A minibinder against a Halomonadaceae copper homeostasis protein

The target, a copper homeostasis protein from Halomonadaceae: MRLKVLASAGALAALTALAGCASSPQTPYGKVAGDYAGVLPCADCSGISTQLQMRNDDDIAGTYELRSVREGKSDQVLVTRGNFLVLENAGPQQLPLVYQLKGADGNTIYNLRPLDDGNLVVLDNEMRTSQSGADMTLKRR

The starting design, a helical minibinder of 91 residues: GIHLSRPKDQELAMVILTAVYIELKRSGALSPEEADALREDLRVVLQLLKHGAPAGEIGARARELFRRHPIFYRAVREQNPELVEAVYGAQ

Predicted structure:
């Protein structure tokens, strides 16, 4: 009878709790999965009401659905769907992790930097945080 | 054309390969064992693309991926024949 399994119960209890969540959240694709919302700046409207769903089925691929409304310009909900890429050491600042939403033709829709609080910040085309003071945050819901 | 030495085309390749992979899994075209094997071989090619490896190395691994996974190869060729041409032209 081999019963040394319980000798580490105290430490494994903490690890077991983390392992209970490991099926989805251990990879960058799993960590970002969720729903987000925010209002992004718009040069010719009052704001872009933005809802973003990030989903993953495994640890190498993920998809998104983006819903946007140009407030004060149109009542139409623009729906964009695609996959996203996970970039490491991205851009001139070598950001540890960037989520890049891709359109069907390979164009980048958004570059998203994850924050420690679970929110996402929309980066500019050079993968930098905006210096204008505008709120570029999509809040996790 | 697509050239696997260009960063923009490496990004496009990642988009096409992952999109085809997701579609094949969701459509049920692959058994669970086929999907698992494809995922592991595809992971290698995606890592090379992500880190901008030499085009010859990307091409060699992508050709091996296509040879091992004919359903995936045919779906990629149908989606974007120029990517397949780039893979077989890379040295």
């Amino acid at each position: 009878m081999r019963l040394k399994v319980l000798a580490s119960a105290g430490a494994l209890a903490a690890l077991t709790a983390l392992a209970g969540c490991a099926s989805s959240p251990q990879t960058p694709y799993g960590k970002v999965a969720g729903d987000y919302a925010g209002v992004l700046p718009c040069a010719d409207c009052s704001g872009i009401s933005t809802q973003l769903q990030m989903r993953n089925d495994d640890d190498i691929a993920g998809t998104y659905e983006l819903r946007s409304v140009r407030e004060g310009k149109s009542d139409q909900v623009l729906v964009t769907r695609g996959n996203f890429l996970v970039l490491e050491n991205a851009g001139p600042q070598q950001l540890p992790l960037v989520y890049q939403l891709k359109g069907a033709d390979g164009n980048t829709i958004y570059n998203l930097r994850p924050l420690d609080d679970g929110n996402l910040v929309v980066l500019d085309n050079e993968m930098r945080t905006s210096q204008s003071g505008a709120d570029m945050t999509l809040k996790r819901r | 054309g697509i050239h696997l030495s260009r960063p923009k085309d490496q990004e496009l390749a990642m988009v096409i390969l992952t999109a085809v992979y997701i579609e094949l899994k969701r459509s049920g075209a692959l058994s669970p064992e086929e999907a698992d094997a494809l995922r592991e071989d595809l992971r290698v090619v995606l890592q090379l693309l992500k880190h901008g490896a030499p085009a010859g190395e990307i091409g060699a691994r992508a050709r091996e991926l296509f040879r091992r996974h004919p359903i995936f190869y045919r779906a990629v060729r149908e989606q974007n024949p120029e990517l397949v041409e780039a893979v077989y032209g890379a040295q």

The site comprised an acidic target loop, Asp57 to Asp59, followed by hydrophobic Ile60, and neighbouring strands bearing Thr63, Asn83, Leu85 and Lys102. The binder's first helix lay across the strands and reached the loop, while its second helix packed around target Ile60. All structures and outcomes described here came from computation, and none was measured in the laboratory. Each design was made from, and compared with, the best one so far, called the baseline.

1. With Thr18→Gln, predicted binding was stronger. In the first helix, threonine had hydrogen-bonded to target Asn83. Glutamine kept that bond, added others to target Tyr29 and the Ile60 backbone, and rested against Ala61. Its longer side chain probably reached polar partners that threonine could not. This design became the baseline.

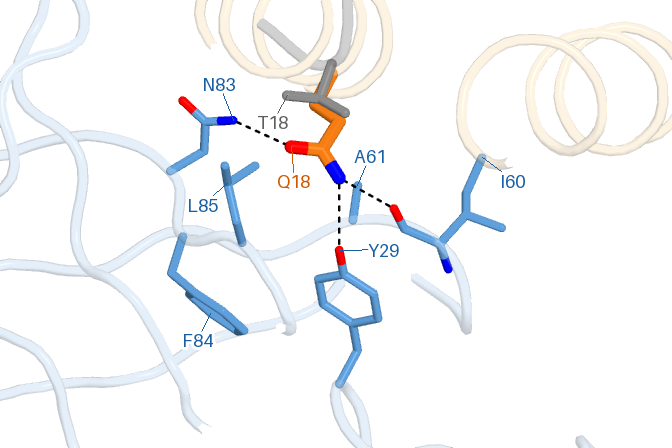
Thr18→Gln, with the old side chain gray, the new one orange, and target residues including Tyr29, Ile60 and Asn83 blue. Only one of the repeated predictions is pictured each time, with dashes for its possible hydrogen bonds; the text counts only contacts that most of the models share.

2. Lys25→Arg and Arg43→Phe lowered predicted affinity. Arg25 preserved the salt bridge to target Asp58 but lost lysine's hydrogen bond to the Asp57 backbone. In the second helix, Phe43 still covered target Ile60 but had no charge to pair with Asp59. Either loss may have loosened the hold on the acidic loop.

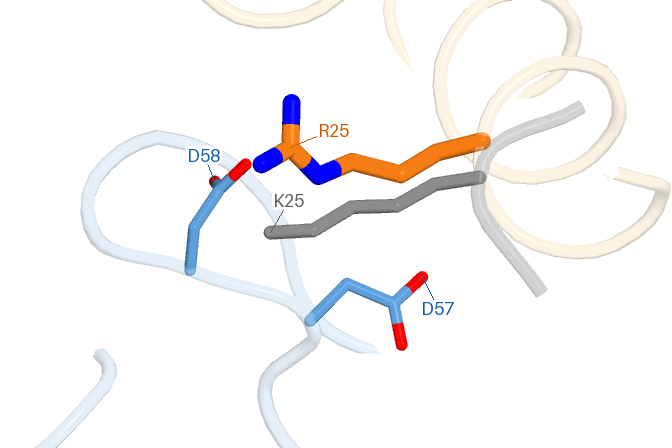
Lys25→Arg beside target Asp57 and Asp58.

3. The design with Met14→Gly, Leu46→Arg and Lys50→Thr was expected to be a far weaker binder. In the baseline, Met14 lay against target Leu85 and Leu46 against target Ile60, while Lys50 bonded to the target's Val86 backbone and paired with Glu88. The variant could not be placed reliably, so lost hydrophobic packing was only one possible cause.

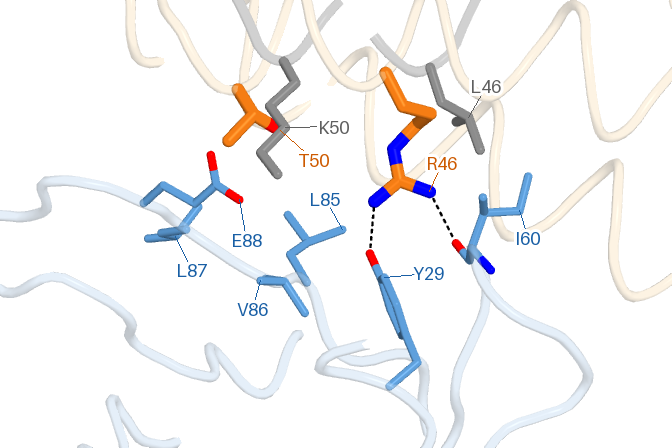
Leu46→Arg and Lys50→Thr near target Ile60, Val86 and Glu88.

4. After Arg39→Met, Leu42→Gln and Lys50→Arg, predicted affinity fell sharply. Met39 and Gln42 maintained packing against the target loop, although glutamine put a polar group beside hydrophobic Ile60. Arg50 touched target Glu88 without lysine's salt bridge or backbone bond. Binder His51 gained a hydrogen bond to Glu88, but binder Val15 and Gln18 lost theirs to target Asn83, suggesting that the disturbance spread to the first helix.

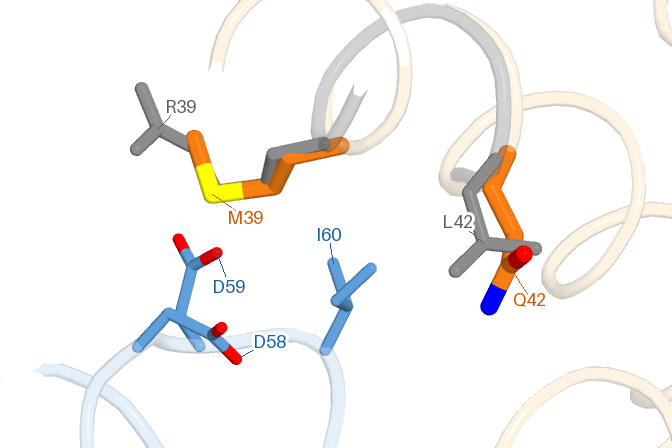
Arg39→Met and Leu42→Gln with target Asp58, Asp59 and Ile60.

5. Leu46→Glu with Lys50→Asn weakened predicted binding. Glu46 only grazed target Ile60, a nonpolar surface that presumably suited leucine better. Asn50 hydrogen-bonded to the target backbone at Val86 and Glu88 but gave up the salt bridge. The first design remained the baseline.

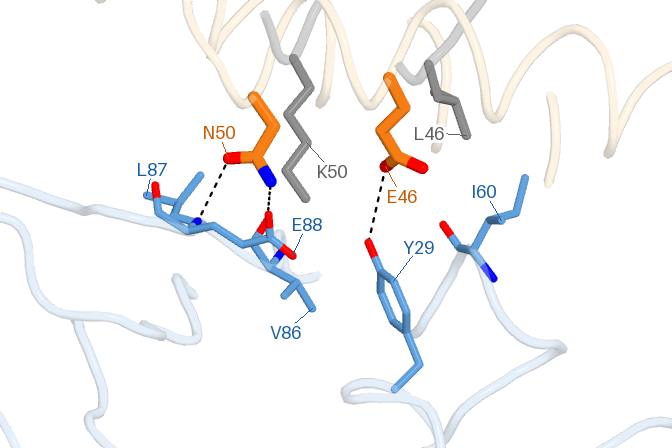
Lys50→Asn and Leu46→Glu among target Tyr29, Ile60, Val86 and Glu88.

6. When Ile22→Val was paired with Lys50→His, predicted binding was much weaker. Ile22 had covered target Ala61, Gly62 and Thr63, whereas the smaller valine made only glancing contact. His50 traded lysine's polar bonds for packing against target Leu87 and Met127. The binder shifted, and its Lys25 and Arg26 lost their bonds to target Asp57, which may explain part of the decline.

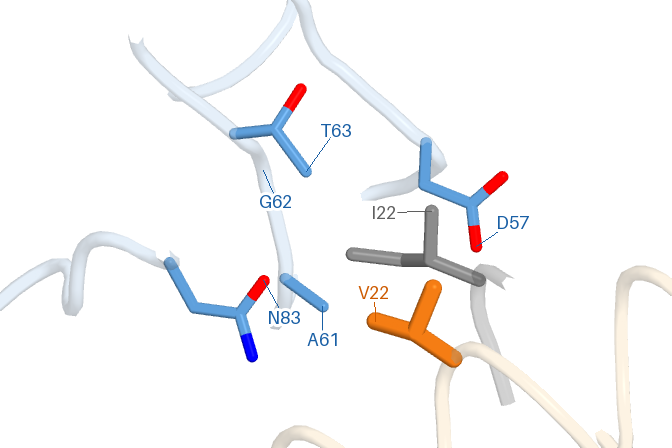
Ile22→Val near target Asp57, Ala61, Gly62 and Thr63.

7. Ala60→Arg and Gln79→Arg raised predicted affinity, and both were carried forward. These binder positions, in the third and fourth helices, had no persistent contact with the target before or after. Added positive charge might have complemented the acidic site from a distance, but the contacts did not explain the gain.

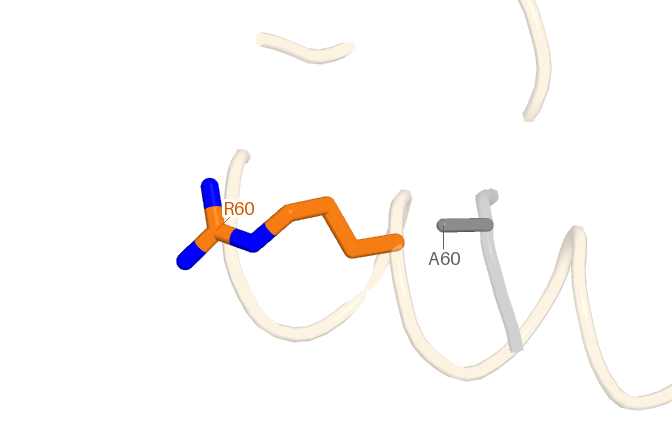
The binder's Ala60→Arg change, with no target residue near enough to be drawn.

8. The reversal Gln18→Thr gave weaker predicted binding. Threonine retained the hydrogen bond to target Asn83 but lost those to Tyr29 and the Ile60 backbone. This isolated change supported the inference that glutamine's reach mattered in this setting, and Gln18 stayed in the baseline.

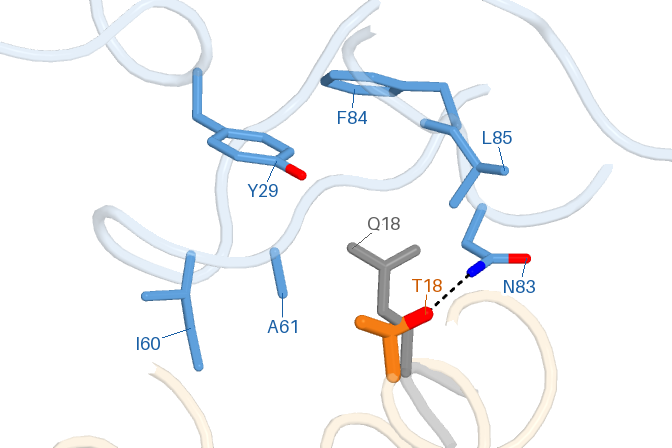
Gln18→Thr with target Tyr29, Ile60 and Asn83.

9. With Met14→Lys and Lys50→Met, predicted affinity fell steeply. Lys14 scarcely met target Leu85, where methionine had packed. Met50 merely brushed target Val86 and could not replace the salt bridge to Glu88. The exchange appeared to mismatch both positions, placing charge at a hydrophobic patch and a nonpolar chain among polar partners.

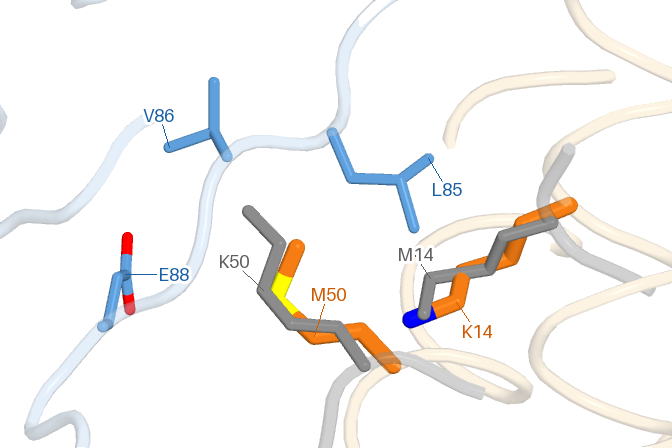
Lys50→Met and Met14→Lys beside target Leu85, Val86 and Glu88.

10. Ala19→Gly, Ile22→Val and Leu42→Ala yielded what was expected to be a weaker binder. Position 19 stayed in marginal contact with target Asn83. Val22 still met target Asp57 and Thr63 but no longer Ala61, and Ala42 hardly reached target Ile60. The smaller side chains probably left the interface less well filled, and glycine may also have destabilized the helix.

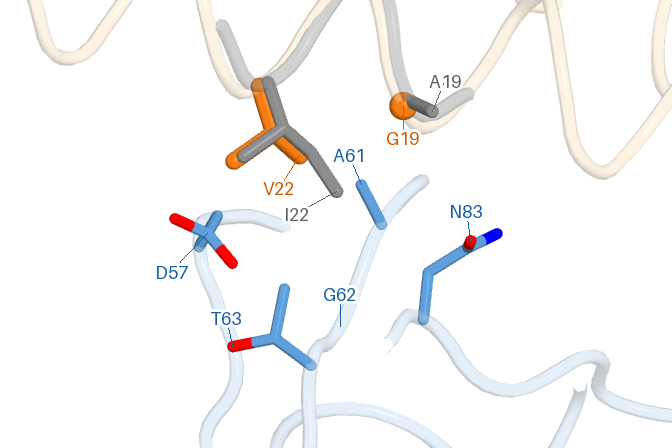
Ile22→Val and Ala19→Gly near target Ala61, Thr63 and Asn83.

11. With Gln18→Thr, Lys50→Gln and Gly56→Ala, predicted affinity rose, and all three entered the baseline. Thr18 exchanged glutamine's hydrogen bonds for packing against target Leu85. Gln50 lost the salt bridge but lay against target Leu87 and bonded to the Glu88 backbone. Binder His51 now also bonded to that backbone and touched target Asn89. Ala56 made no lasting target contact, though it may have steadied the third helix. Since Gln18→Thr alone had been unfavorable, the gain probably depended on one or both accompanying changes.

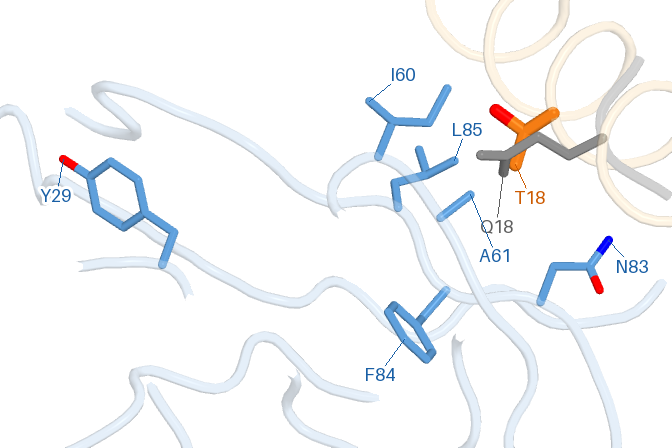
Gln18→Thr among target Tyr29, Asn83 and Leu85.

12. Arg6→Asp and Leu12→Arg strengthened predicted binding and were both retained. Neither position 6, in a loop, nor position 12, in the first helix, consistently touched the target in either design. Elsewhere, binder Arg26 no longer lay close to target Arg55. Relief of that repulsion may have helped, although its link to either change was unclear.

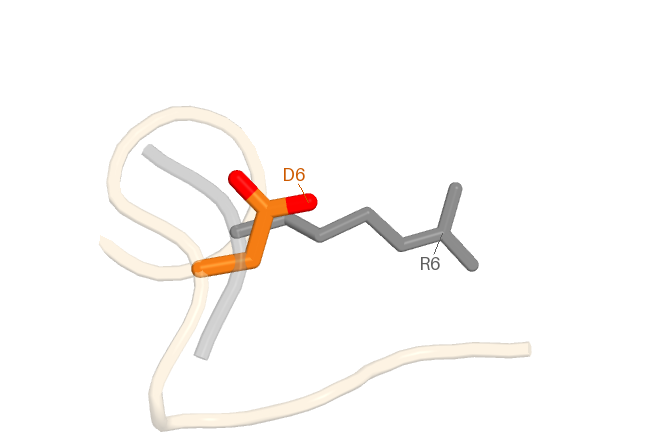
Arg6→Asp, with no target residue close enough to be shown.

13. Following Met14→Gln and Gln50→Thr, predicted binding was far weaker. Gln14 still lay against target Leu85 and Thr50 against target Leu87, but the backbone bond from position 50 to target Glu88 was gone. Binder Arg43, Gln47 and His51 also lost contacts with Glu88, and binder Arg26 again approached target Arg55. The second helix seemed to have lost much of its grip on the strand.

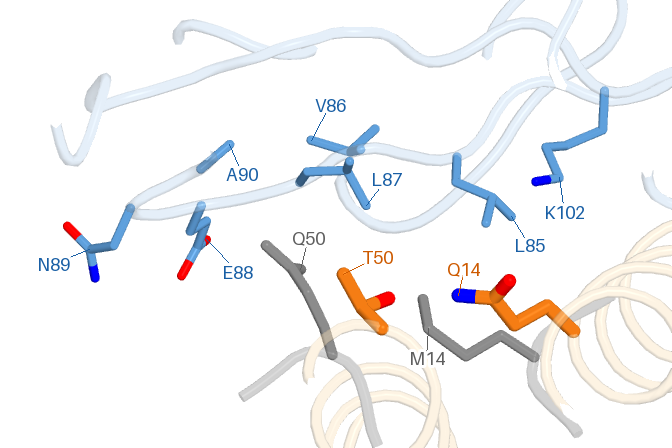
Gln50→Thr and Met14→Gln with target Leu85, Leu87 and Glu88.

14. Arg39→Pro and Gln50→Glu caused a large fall in predicted affinity. No dependable model of the complex emerged. Arg39 had paired with target Asp59 and rested against Asp58 and Ile60. Proline removed that charge and may have distorted the second helix, while Glu50 would have brought negative charge near target Glu88.

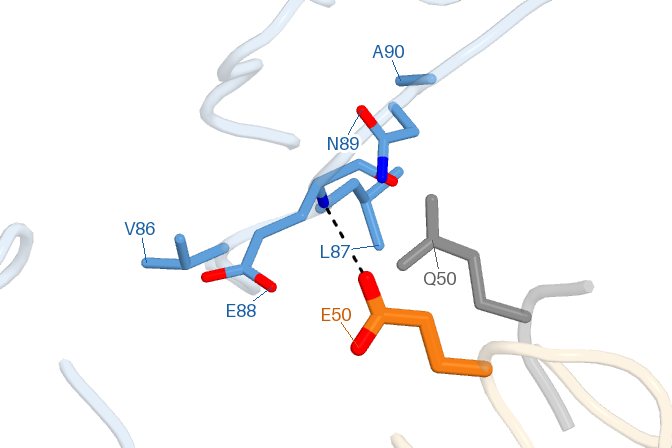
Gln50→Glu beside target Leu87, Glu88 and Asn89.

15. The design carrying Tyr21→Arg, Gln47→Glu and Gly89→Ser was expected to be a much weaker binder. Tyr21 had hydrogen-bonded to target Asp58 and packed against it and Ile60, whereas arginine offered only a salt bridge to Asp58. Glu47 lost contact with target Glu88, plausibly through repulsion, and binder Arg43 and Gln50 lost their bonds to the same residue. Binder Ser89 made no stable contact. Renewed hydrogen bonds to target Asn83 evidently did not compensate.

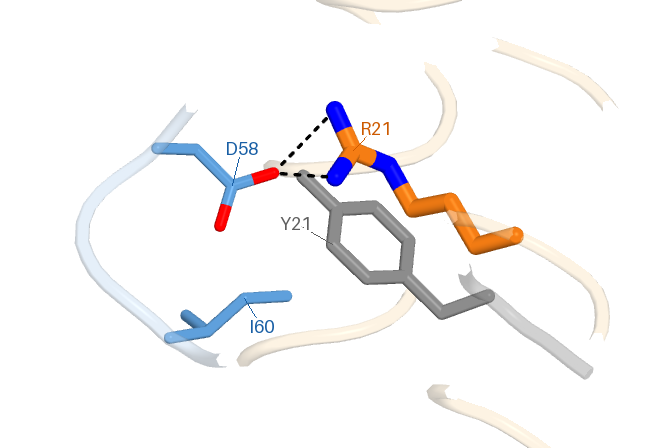
Tyr21→Arg with target Asp58 and Ile60.

16. Tyr21→Ser, Arg39→Glu and Arg43→Met made predicted binding far weaker. All three original side chains had packed around target Ile60, both arginines had paired with target Asp59, and Arg43 had also reached target Glu88. The variant's placement was uncertain, but removing the aromatic ring and turning the local charge negative probably made a poor match for the acidic loop.

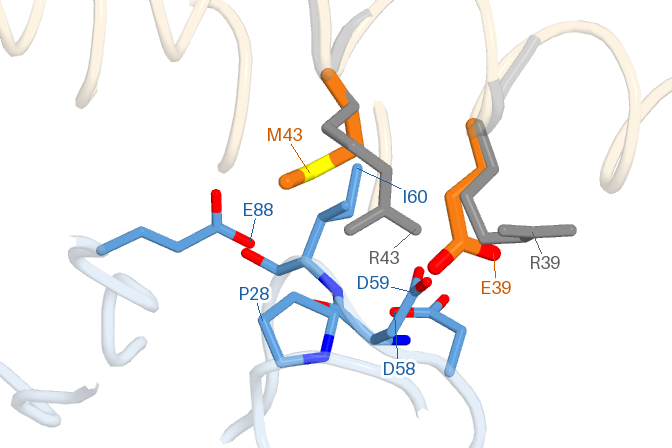
Arg43→Met and Arg39→Glu, overlaid on the baseline's pose, with target Asp58, Asp59, Ile60 and Glu88.

The best overall was design 12: GIHLSDPKDQERAMVILTAVYIELKRSGALSPEEADALREDLRVVLQLLQHGAPAAEIGRRARELFRRHPIFYRAVRERNPELVEAVYGAQ

It differed from the start by Arg6→Asp, Leu12→Arg, Lys50→Gln, Gly56→Ala, Ala60→Arg and Gln79→Arg. Its predicted binding was far stronger, and its interface was modelled with confidence.

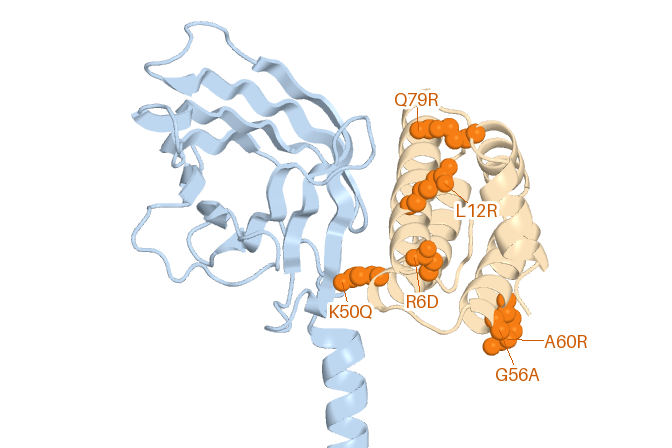
The final complex, with the target pale blue, the binder pale orange, and side chains that differ from the start as orange spheres.

The predictions favored a binder that enclosed target Ile60 and met the surrounding aspartates with positive charge. Aromatic Tyr21 and aliphatic Leu42 supplied packing, Lys25 supplied charge, and Arg39 and Arg43 supplied both. Over the strands, they favored hydrophobic Met14 against target Leu85 and the bulk of Ile22 against target Ala61 to Thr63. Binder Glu11 and Val15 contacted target Lys102 but were never varied.

Near target Leu87 and Glu88, the preferred arrangement used neutral polar residues, with binder Gln47 packing and Gln50 and His51 bonding to the backbone. Binder position 18 depended on context: glutamine was favored in isolated comparisons alongside Lys50, yet the best design carried threonine alongside Gln50 and Ala56. Changes outside the contact surface also improved predicted affinity.

The predictions disfavored designs that shrank the packing residues or made them polar, removed the arginines facing the loop, put proline in the second helix, or placed acidic side chains near target Asp59, Ile60 or Glu88. Most of these changes came in groups, so their individual costs remained inferences.